# Designing a minibinder against a DUF2914 domain-containing protein

## The starting design

The target is a DUF2914 domain-containing protein from Streptosporangiales, and the binder is a helical minibinder of 88 residues. All structures here are computed, and every effect on binding is a judgement drawn from a modelled interface, with nothing measured.

Target sequence: MLIGEGFPEVRGTSRDAELWALLFVKEAPLSRGQEVKIVWRMTGEGPLTIKATLPDGTTAKRTWGPEEHAGSTWERPGQEWGTGFVFPKRGCWKIELTRTQGKGHVWLAVA

Starting binder sequence: MSELIAEIERLIEEAEALLERIKARVRPGTKAAERLRSLGFDAKGYGIKFEYLVRTGRARERKLRAIEAELRRTVEGLRALEEVVARQ

Predicted starting complex, target first:
Amino acid sequence: MLIGEGFPEVRGTSRDAELWALLFVKEAPLSRGQEVKIVWRMTGEGPLTIKATLPDGTTAKRTWGPEEHAGSTWERPGQEWGTGFVFPKRGCWKIELTRTQGKGHVWLAVA
Amino acid sequence: MSELIAEIERLIEEAEALLERIKARVRPGTKAAERLRSLGFDAKGYGIKFEYLVRTGRARERKLRAIEAELRRTVEGLRALEEVVARQ
């Protein structure tokens, strides 16, 4: 959901961590085949591993990252990373994030 | 307020110029090329956010200062990247 006319923001479902995603697009949903930057805030500890899949097993290509950031004006807690993704098919994609301490996911609609 | 808007516009112009210069020199598939794409998303995204806020009359000082900070960080990252690419 877009707050203050900024980038769309999604709260993740998580355990042992708080997880947020910020989508560098004008509006949801994402567009298939179009590279998008997604910025993540996730509490917990350790390096970030990310995987994006559809329920049918199709995977999305992470075109770059995760690239750790020193910080930003986005006030959600945790460390921050950026990733580029291309989602090849429309659908509701599950993006799973895992740290040494902390696990979570978001669901992102792709049209 | 008008000085802040002018500074944001200057930062956008500087970022665009840097992106073009680095794009002309960077090798595809390198870490530098990945960094350039990341910073390009920042410049475009905050530029669009800025234009929206100004056009809709919602450009409050706090929001504009946050945009200025993000764009300044972006320009600093692009300047550093230009130096890296120049040494290769």
């Amino acid at each position: 959901m877009l707050i203050g006319e900024g980038f769309p923001e999604v709260r993740g479902t998580s355990r042992d961590a708080e997880l947020w995603a910020l989508l560098f697009v004008k509006e949801a949903p994402l567009s298939r085949g179009q590279e998008v930057k997604i910025v993540w805030r996730m509490t917990g500890e350790g390096p970030l591993t990310i995987k994006a899949t559809l329920p049918d097993g199709t995977t999305a290509k992470r075109t770059w990252g995760p690239e750790e950031h020193a910080g930003s004006t986005w006030e959600r807690p945790g460390q921050e990373w950026g990733t580029g993704f291309v989602f090849p098919k429309r659908g509701c994609w599950k993006i799973e994030l895992t740290r040494t301490q902390g696990k979570g996911h978001v669901w992102l609609a792709v049209a | 307020m008008s000085e802040l808007i002018a500074e944001i516009e200057r930062l956008i112009e500087e970022a665009e110029a840097l992106l073009e210069r680095i794009k002309a020199r960077v090798r595809p598939g390198t870490k530098a090329a990945e960094r350039l794409r990341s910073l390009g998303f920042d410049a475009k995204g905050y530029g669009i956010k800025f234009e929206y806020l100004v056009r809709t009359g919602r450009a409050r000082e706090r929001k504009l200062r946050a945009i200025e900070a993000e764009l300044r960080r972006t320009v600093e990252g692009l300047r550093a990247l230009e130096e890296v690419v120049a040494r290769q």

Helix 2 of the binder supplies most of the interface. Its Glu34 and Ser38 rest against the target's Trp64, and its Phe41 lies across target residues Glu35, Val36 and Lys37. Around them, binder residues Arg35, Arg37 and Asp42 form salt bridges with the target's Glu67, Glu35 and Lys37, respectively. Further along the helix, Tyr46 meets the target's Phe7 and Phe24, Ile48 meets its Lys26, and Lys49 meets its Gly6.

From helix 3, Lys63 pairs with the target's Glu5, while Ala66 and Glu70 sit against the target loop that carries Thr73. Each trial edits the current lead, meaning the best design so far, and is compared with it.

## The Trp64 patch and the outer contacts

In trial 1, E34L yields a binder predicted to grip the target less firmly than the current lead. The binder's Glu34 lies against the target's Trp64, whereas leucine only grazes Trp64 and Thr63. A hydrophobic side chain might seem a natural partner for an indole ring, but the branched leucine apparently fits this spot less well than the longer, flexible glutamate. The edit is dropped.

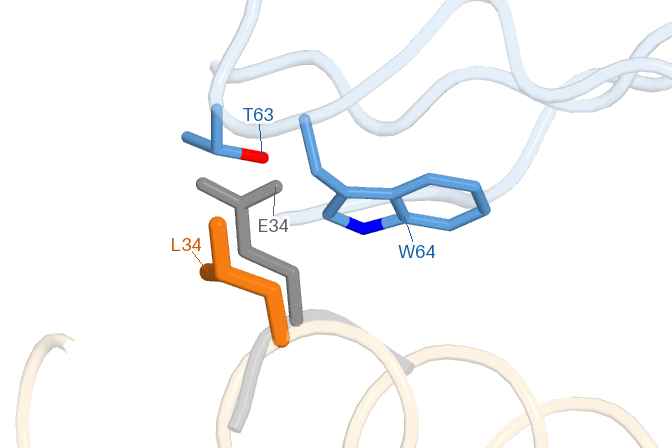
E34L beside the target's Thr63 and Trp64, with the old side chain in gray, the new one in orange and target residues in blue. Throughout, dashed lines are the polar contacts of just the one model drawn; some don't hold up in repeat predictions, and the text doesn't count them.

Binding-wise, the R37H+K63R variant of trial 2 is predicted to be severely impaired. The binder's Arg37 and Lys63 form salt bridges with the target's Glu35 and Glu5, and the variant cannot be placed reliably on the target. Histidine is shorter than arginine and mostly uncharged, so it may lose the first bridge, while arginine at 63 keeps the charge but changes the geometry. Their effects cannot be separated, and neither is kept.

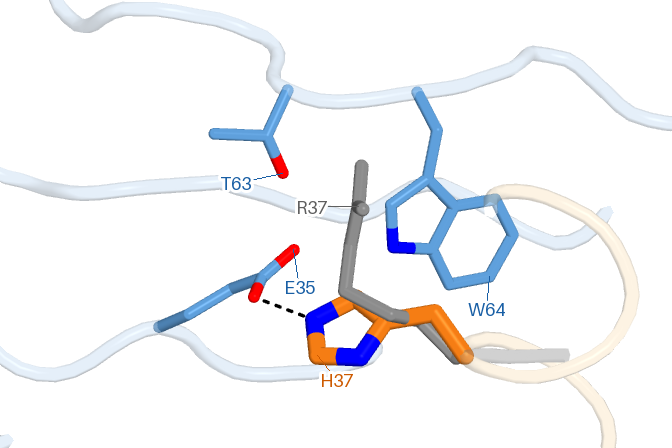
R37H near the target's Glu35, Thr63 and Trp64.

In trial 3, E34R+E70P is expected to render the binder far less potent at binding the target. No dependable bound structure emerges. The first edit reverses the charge next to the target's Trp64. The second removes a helix 3 glutamate that lies against the target's Ser72 and Thr73 and hydrogen bonds to Thr73, including its backbone. Proline cannot replace those bonds and tends to disrupt helices, making it a plausible but unproven cause. Both edits are discarded.

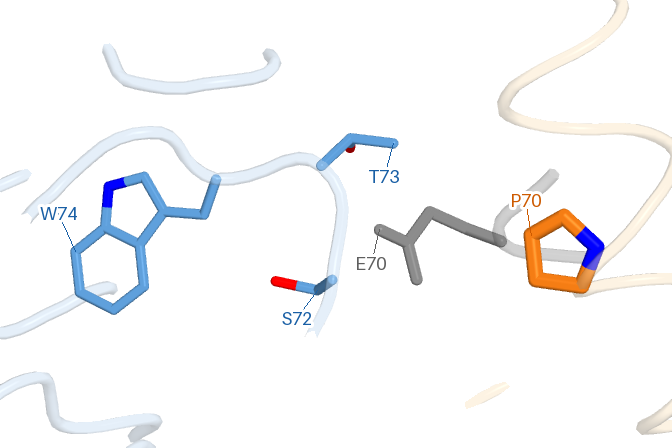
E70P beside the target's Ser72, Thr73 and Trp74.

## The middle of helix 2 and the Thr73 loop

The computed effect of Y46L on binding, in trial 4, is strongly negative. The binder's Tyr46 nestles against two aromatic rings on the target, Phe7 and Phe24, and with leucine there the binding mode becomes uncertain. Leucine is hydrophobic but has neither the reach nor the flat face of tyrosine, which suggests that this patch depends on shape as well as greasiness. Tyrosine stays.

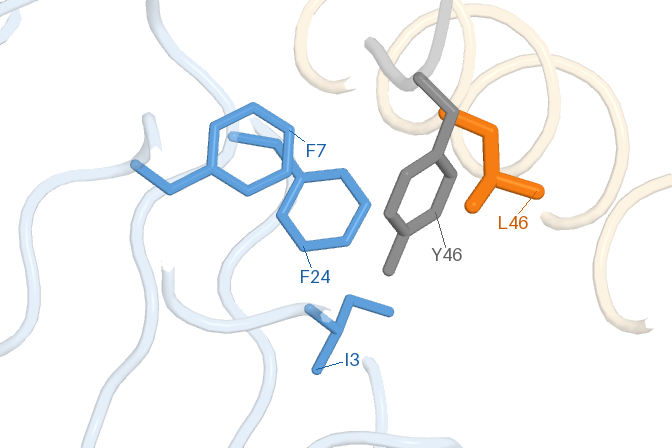
Y46L with the target's Ile3, Phe7 and Phe24.

For S38A+K49N in trial 5, the prediction is that binding gets much weaker. The binder's Ser38 hydrogen bonds to the target's Lys37 and Glu67 while touching Trp64, and alanine lacks the hydroxyl needed for side-chain bonds. Asparagine at 49 shortens the residue that reaches the target's Gly6. The variant has no trustworthy placement, and either change could be responsible, so the starting design remains the current lead.

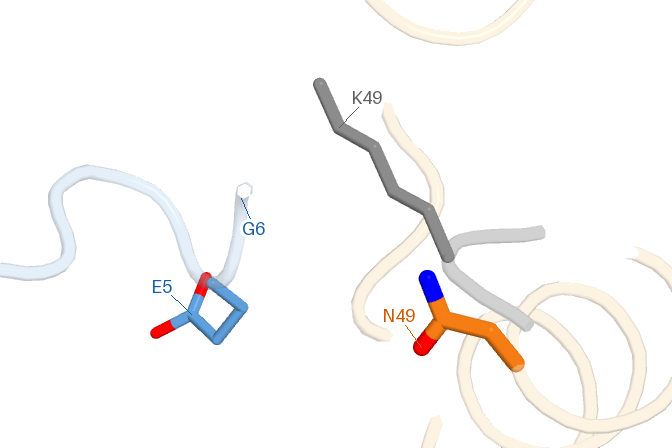
K49N near the target's Glu5 and Gly6, with the variant laid onto the earlier design's pose.

Trial 6, Y52Q+A66L, gives a binder predicted to be tighter than the current lead. On helix 2, Tyr52 has no consistent target contact, and glutamine there just brushes the target's Lys26. On helix 3, leucine keeps the contact that Ala66 makes with the target's Thr73, and the binder's Lys63 now also lies against the target's Glu5. The larger leucine may cover the threonine's methyl group better, though the gain belongs to the pair of edits. Both are carried forward.

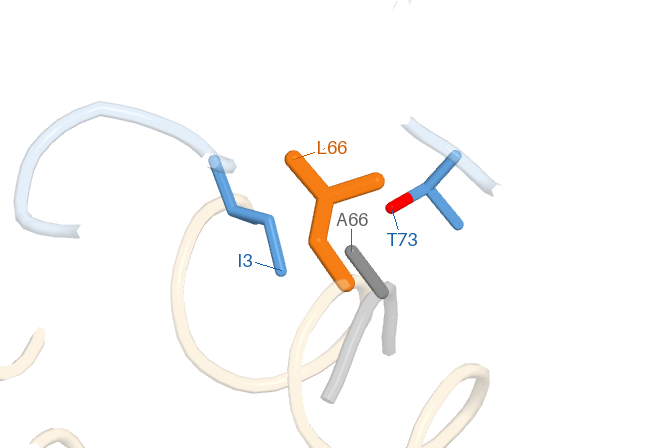
A66L next to the target's Ile3 and Thr73.

In trial 7, S38N yields a binder whose modelled grip on the target is less firm than the current lead's. Asparagine still hydrogen bonds to the target's Lys37 and Glu67 and adds His69, but serine's backbone hydrogen bond with Lys37 disappears.

Nearby contacts shift too. The binder's Phe41 trades the target's Val36 for Trp64, and the binder's Glu34 gains a bond to the backbone of target Gly65 but comes close to the like-charged Glu67. Further away, Lys63 no longer lies against the target's Glu5. The larger side chain may unsettle a close fit, and the edit is dropped.

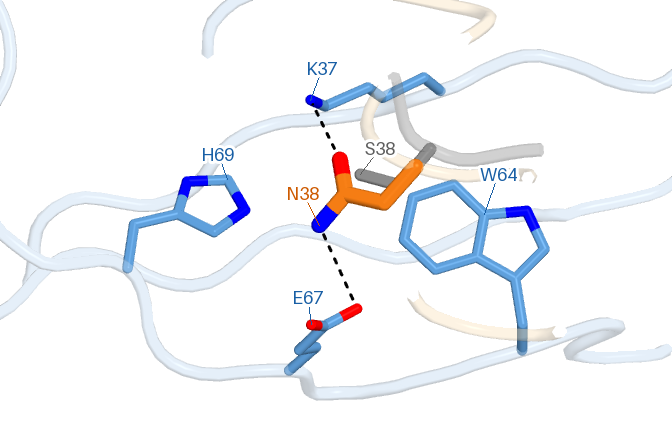
S38N among the target's Lys37, Trp64, Glu67 and His69.

## The Phe7 loop and the Val36 strand

Binding-wise, the K49I variant of trial 8 is predicted to be improved. In the current lead, the binder's Lys49 touches the target's Gly6 and Phe7 without forming a salt bridge. Isoleucine touches the same residues, and its compact, nonpolar side chain probably suits the phenyl ring and exposed glycine better than a flexible, charged one. The gain comes even though the binder's Lys63 loses its packing against the target's Glu5. K49I joins the current lead.

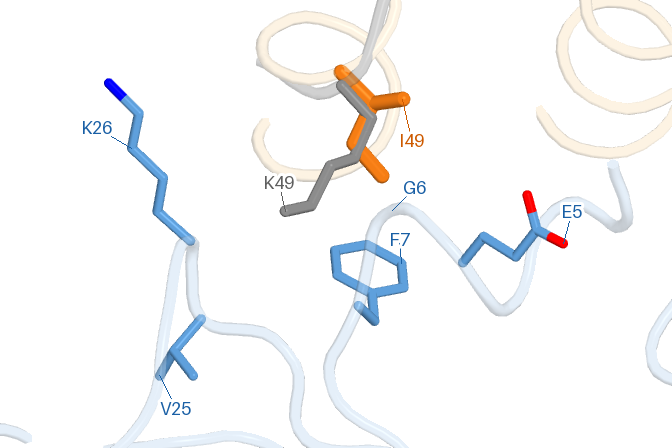
K49I with the target's Glu5, Gly6, Phe7, Val25 and Lys26.

In trial 9, Y46W+I49D is computed to render the binder much less potent at binding the target. Tryptophan at 46 keeps the target's Phe7 but loses Phe24. Aspartate at 49 gives up isoleucine's packing on Gly6 and Phe7, only skimming Gly6 and the like-charged Glu5. A new salt bridge from the binder's Arg58 to Glu5 does not compensate. Both edits seem to erode the same nonpolar patch, in unknown shares, and neither is kept.

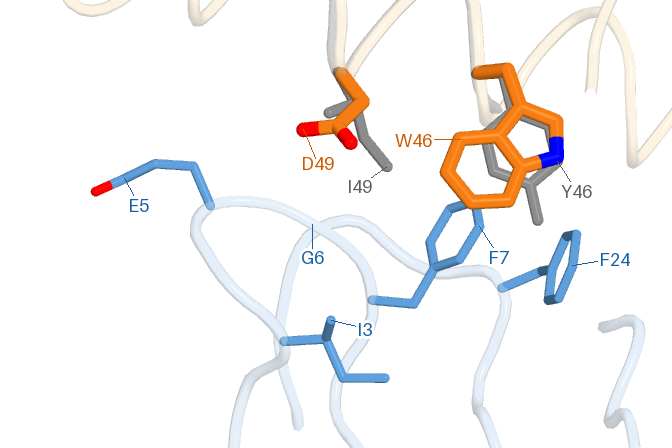
Y46W+I49D facing the target's Ile3, Glu5, Gly6, Phe7 and Phe24.

The predicted effect of F41M on binding, in trial 10, is sharply negative. The binder's Phe41 at this stage covers the target's Glu35, Val36, Lys37 and Trp64, and methionine reaches all the same residues, so the contacts alone do not explain the loss. A rigid, flat ring may cover this surface better than a flexible chain. Phenylalanine stays.

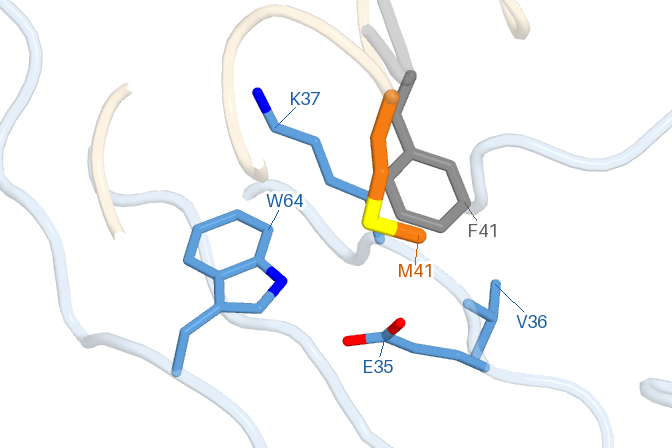
F41M against the target's Glu35, Val36, Lys37 and Trp64.

With Y46A in trial 11, the likely effect is that binding gets far weaker in the model. Alanine at binder position 46 loses the target's Phe7 and Phe24 and finds no lasting partner. The binder also seems to shift: Ile49 exchanges the target's Gly6 for Leu2, Glu70 leaves Ser72 and bonds to the backbone of Met1, and Lys63 settles against Glu5 again. Together with the leucine result, this suggests that the tyrosine ring helps hold the binder in place. The edit is dropped.

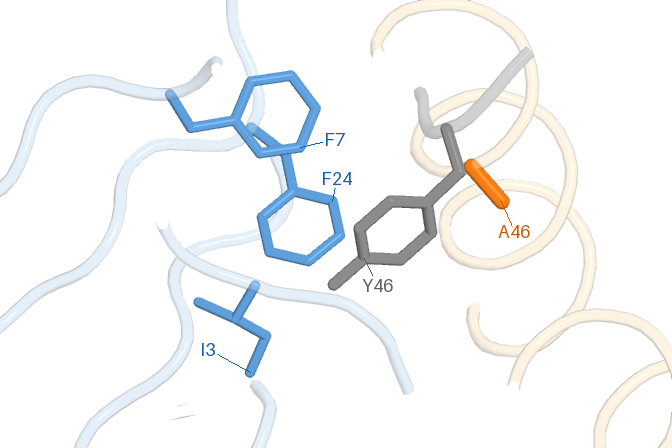
Y46A opposite the target's Ile3, Phe7 and Phe24.

Trial 12, I49Y, gives a binder expected to be looser than the current lead. Tyrosine lies against the target's Glu5 and Gly6 and hydrogen bonds to the Gly6 backbone, but it loses isoleucine's contact with Phe7. The new bond apparently does not repay the lost nonpolar packing, so isoleucine is retained.

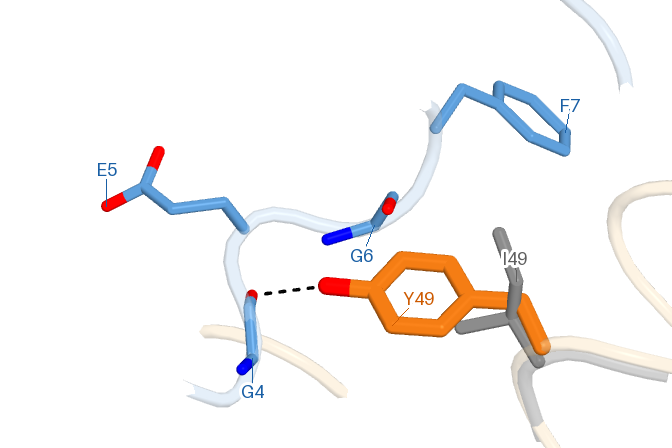
I49Y along the target's Gly4, Glu5, Gly6 and Phe7.

In trial 13, R35K+G45N yields a binder predicted to grip the target far less firmly than the current lead. Lysine at 35 preserves the salt bridge to the target's Glu67. The binder's Gly45 hardly reaches the target's Phe7, while asparagine presses against both Phe7 and Phe24, and the binder's Glu34 gains a bond to the backbone of target Gly65. The added contacts give no obvious reason for the loss. A polar amide may crowd the aromatic patch, or lysine may be a poorer partner than arginine. Both edits are discarded.

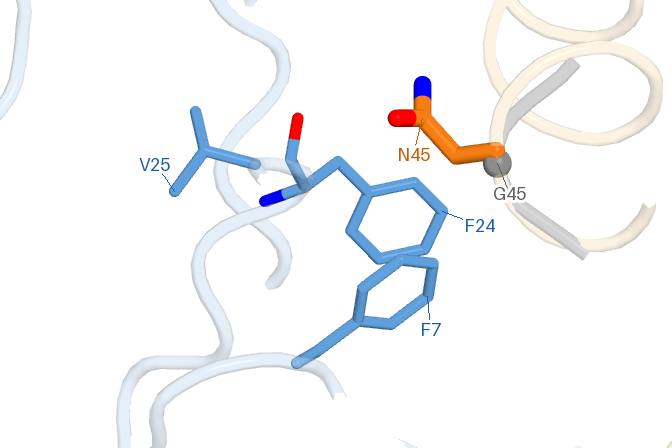
G45N beside the target's Phe7, Phe24 and Val25.

Binding-wise, the I67L variant of trial 14 is modelled as heavily impaired. Ile67, on the binder's helix 3, makes no regular contact with the target, and leucine only glances off the target's Leu2. However, the binder's Tyr46 loses its contact with the target's Phe24. The changed branching may alter how the helices sit together and so disturb the aromatic patch indirectly. Isoleucine stays.

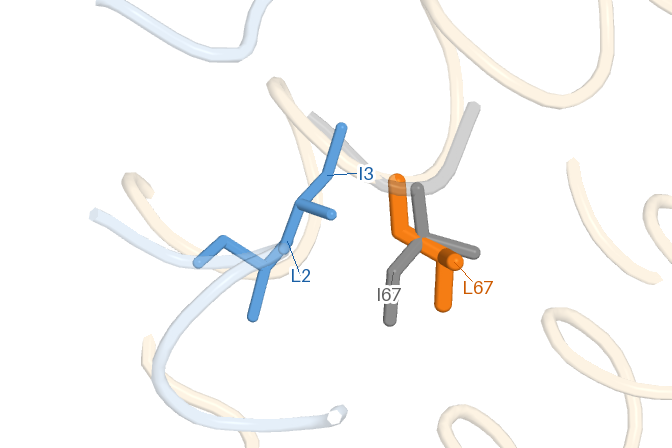
I67L near the target's Leu2 and Ile3.

In trial 15, F41E is predicted to render the binder far less potent at binding the target. The ring that spans the target's Glu35, Val36, Lys37 and Trp64 is gone, and no convincing complex is obtained. Glutamate could in principle pair with Lys37, but it would also put a negative charge beside Glu35 and over nonpolar surface. Since uncharged methionine also fares badly, losing the ring may be damaging enough. The edit is dropped.

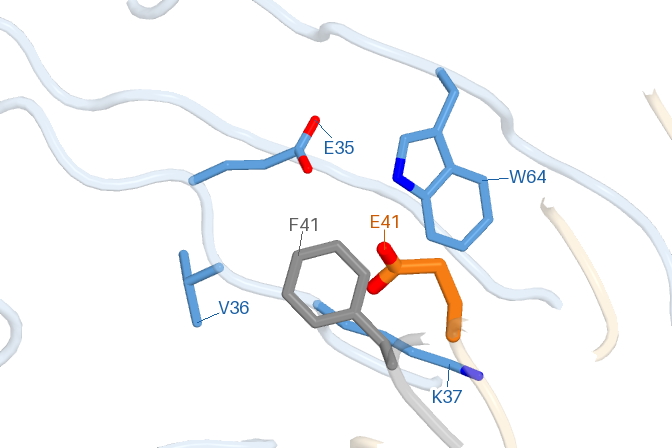
F41E by the target's Glu35, Val36, Lys37 and Trp64.

## Lys26 and the polar cluster at Lys37

The computed effect of I48Q on binding, in trial 16, is positive. The binder's Ile48 touches the target's Lys26 in the starting design but has no stable contact in the current lead, and glutamine reaches Lys26 only faintly. So small a change in contacts leaves the gain largely unexplained, although a polar side chain may suit this edge of the interface better than an idle hydrophobic one. I48Q is carried forward.

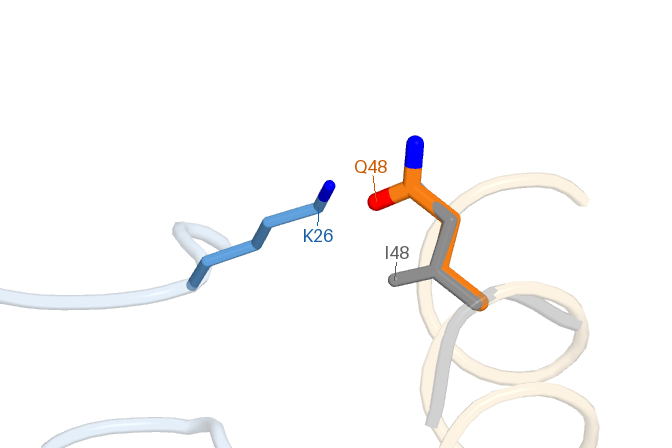
I48Q near the target's Lys26.

Trial 17 applies S38N to a current lead that now includes K49I and I48Q, and the prediction is that binding gets much weaker. Asparagine again hydrogen bonds to the target's Lys37, Glu67 and His69 and touches Trp64, and again the backbone bond with Lys37 is lost. The contacts do not show why the penalty is larger than in trial 7, but both results suggest that the small serine fits this cluster better. Serine stays.

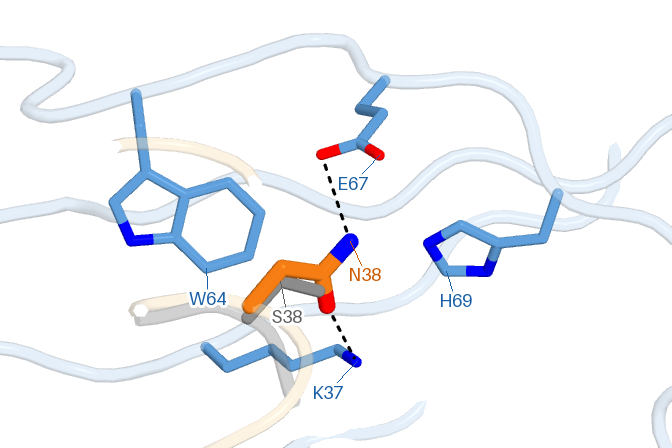
S38N with the target's Lys37, Trp64, Glu67 and His69.

## The resulting design

The best design overall comes from trial 16 and carries I48Q+K49I+Y52Q+A66L. Its predicted binding is far better than the starting design's, and its interface is modelled with confidence.

Final binder sequence: MSELIAEIERLIEEAEALLERIKARVRPGTKAAERLRSLGFDAKGYGQIFEQLVRTGRARERKLRLIEAELRRTVEGLRALEEVVARQ

The salt bridges from helix 2 and the aromatic contacts of Phe41 and Tyr46 persist. The binder's Ile49 rests on the target's Phe7 and its Leu66 on Thr73. The binder's Arg37 now also touches the target's Trp64, its Arg73 touches Ser72, and its Lys63 lies against Glu5 without the original salt bridge.

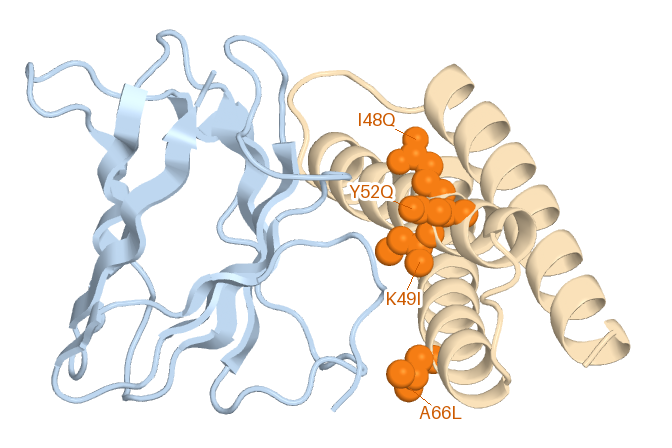
The whole final complex, with the target in pale blue, the binder in pale orange and the side chains that differ from the start as orange spheres.

## What the target wants from a binder

The predictions favor two aromatic anchors on helix 2: phenylalanine at 41, over the target's Glu35, Val36 and Lys37, and tyrosine at 46, against its Phe7 and Phe24. Every nonaromatic replacement tried at either position carries a large predicted cost. Between the target's Lys37 and Glu67, they favor a small hydrogen-bonding serine at binder position 38, and beside its Trp64, glutamate over leucine at 34.

Near the target's Phe7, they favor compact, nonpolar isoleucine at 49 over lysine or tyrosine. Toward its Lys26, they favor glutamine at 48. Glutamine at 52 and leucine at 66 are favored as a pair.

The best model also keeps the binder's Arg35, Arg37 and Asp42 opposite complementary charges and its Glu70 bonded to the target's Thr73, though no trial tests these singly. Tryptophan at 46, aspartate or asparagine at 49, asparagine at 45 and proline at 70 appear only in poorly performing pairs, so they warrant caution. The predictions argue against trading a close fit for an extra hydrogen bond, and against assuming that a residue outside the interface, such as the binder's Ile67, is free to change.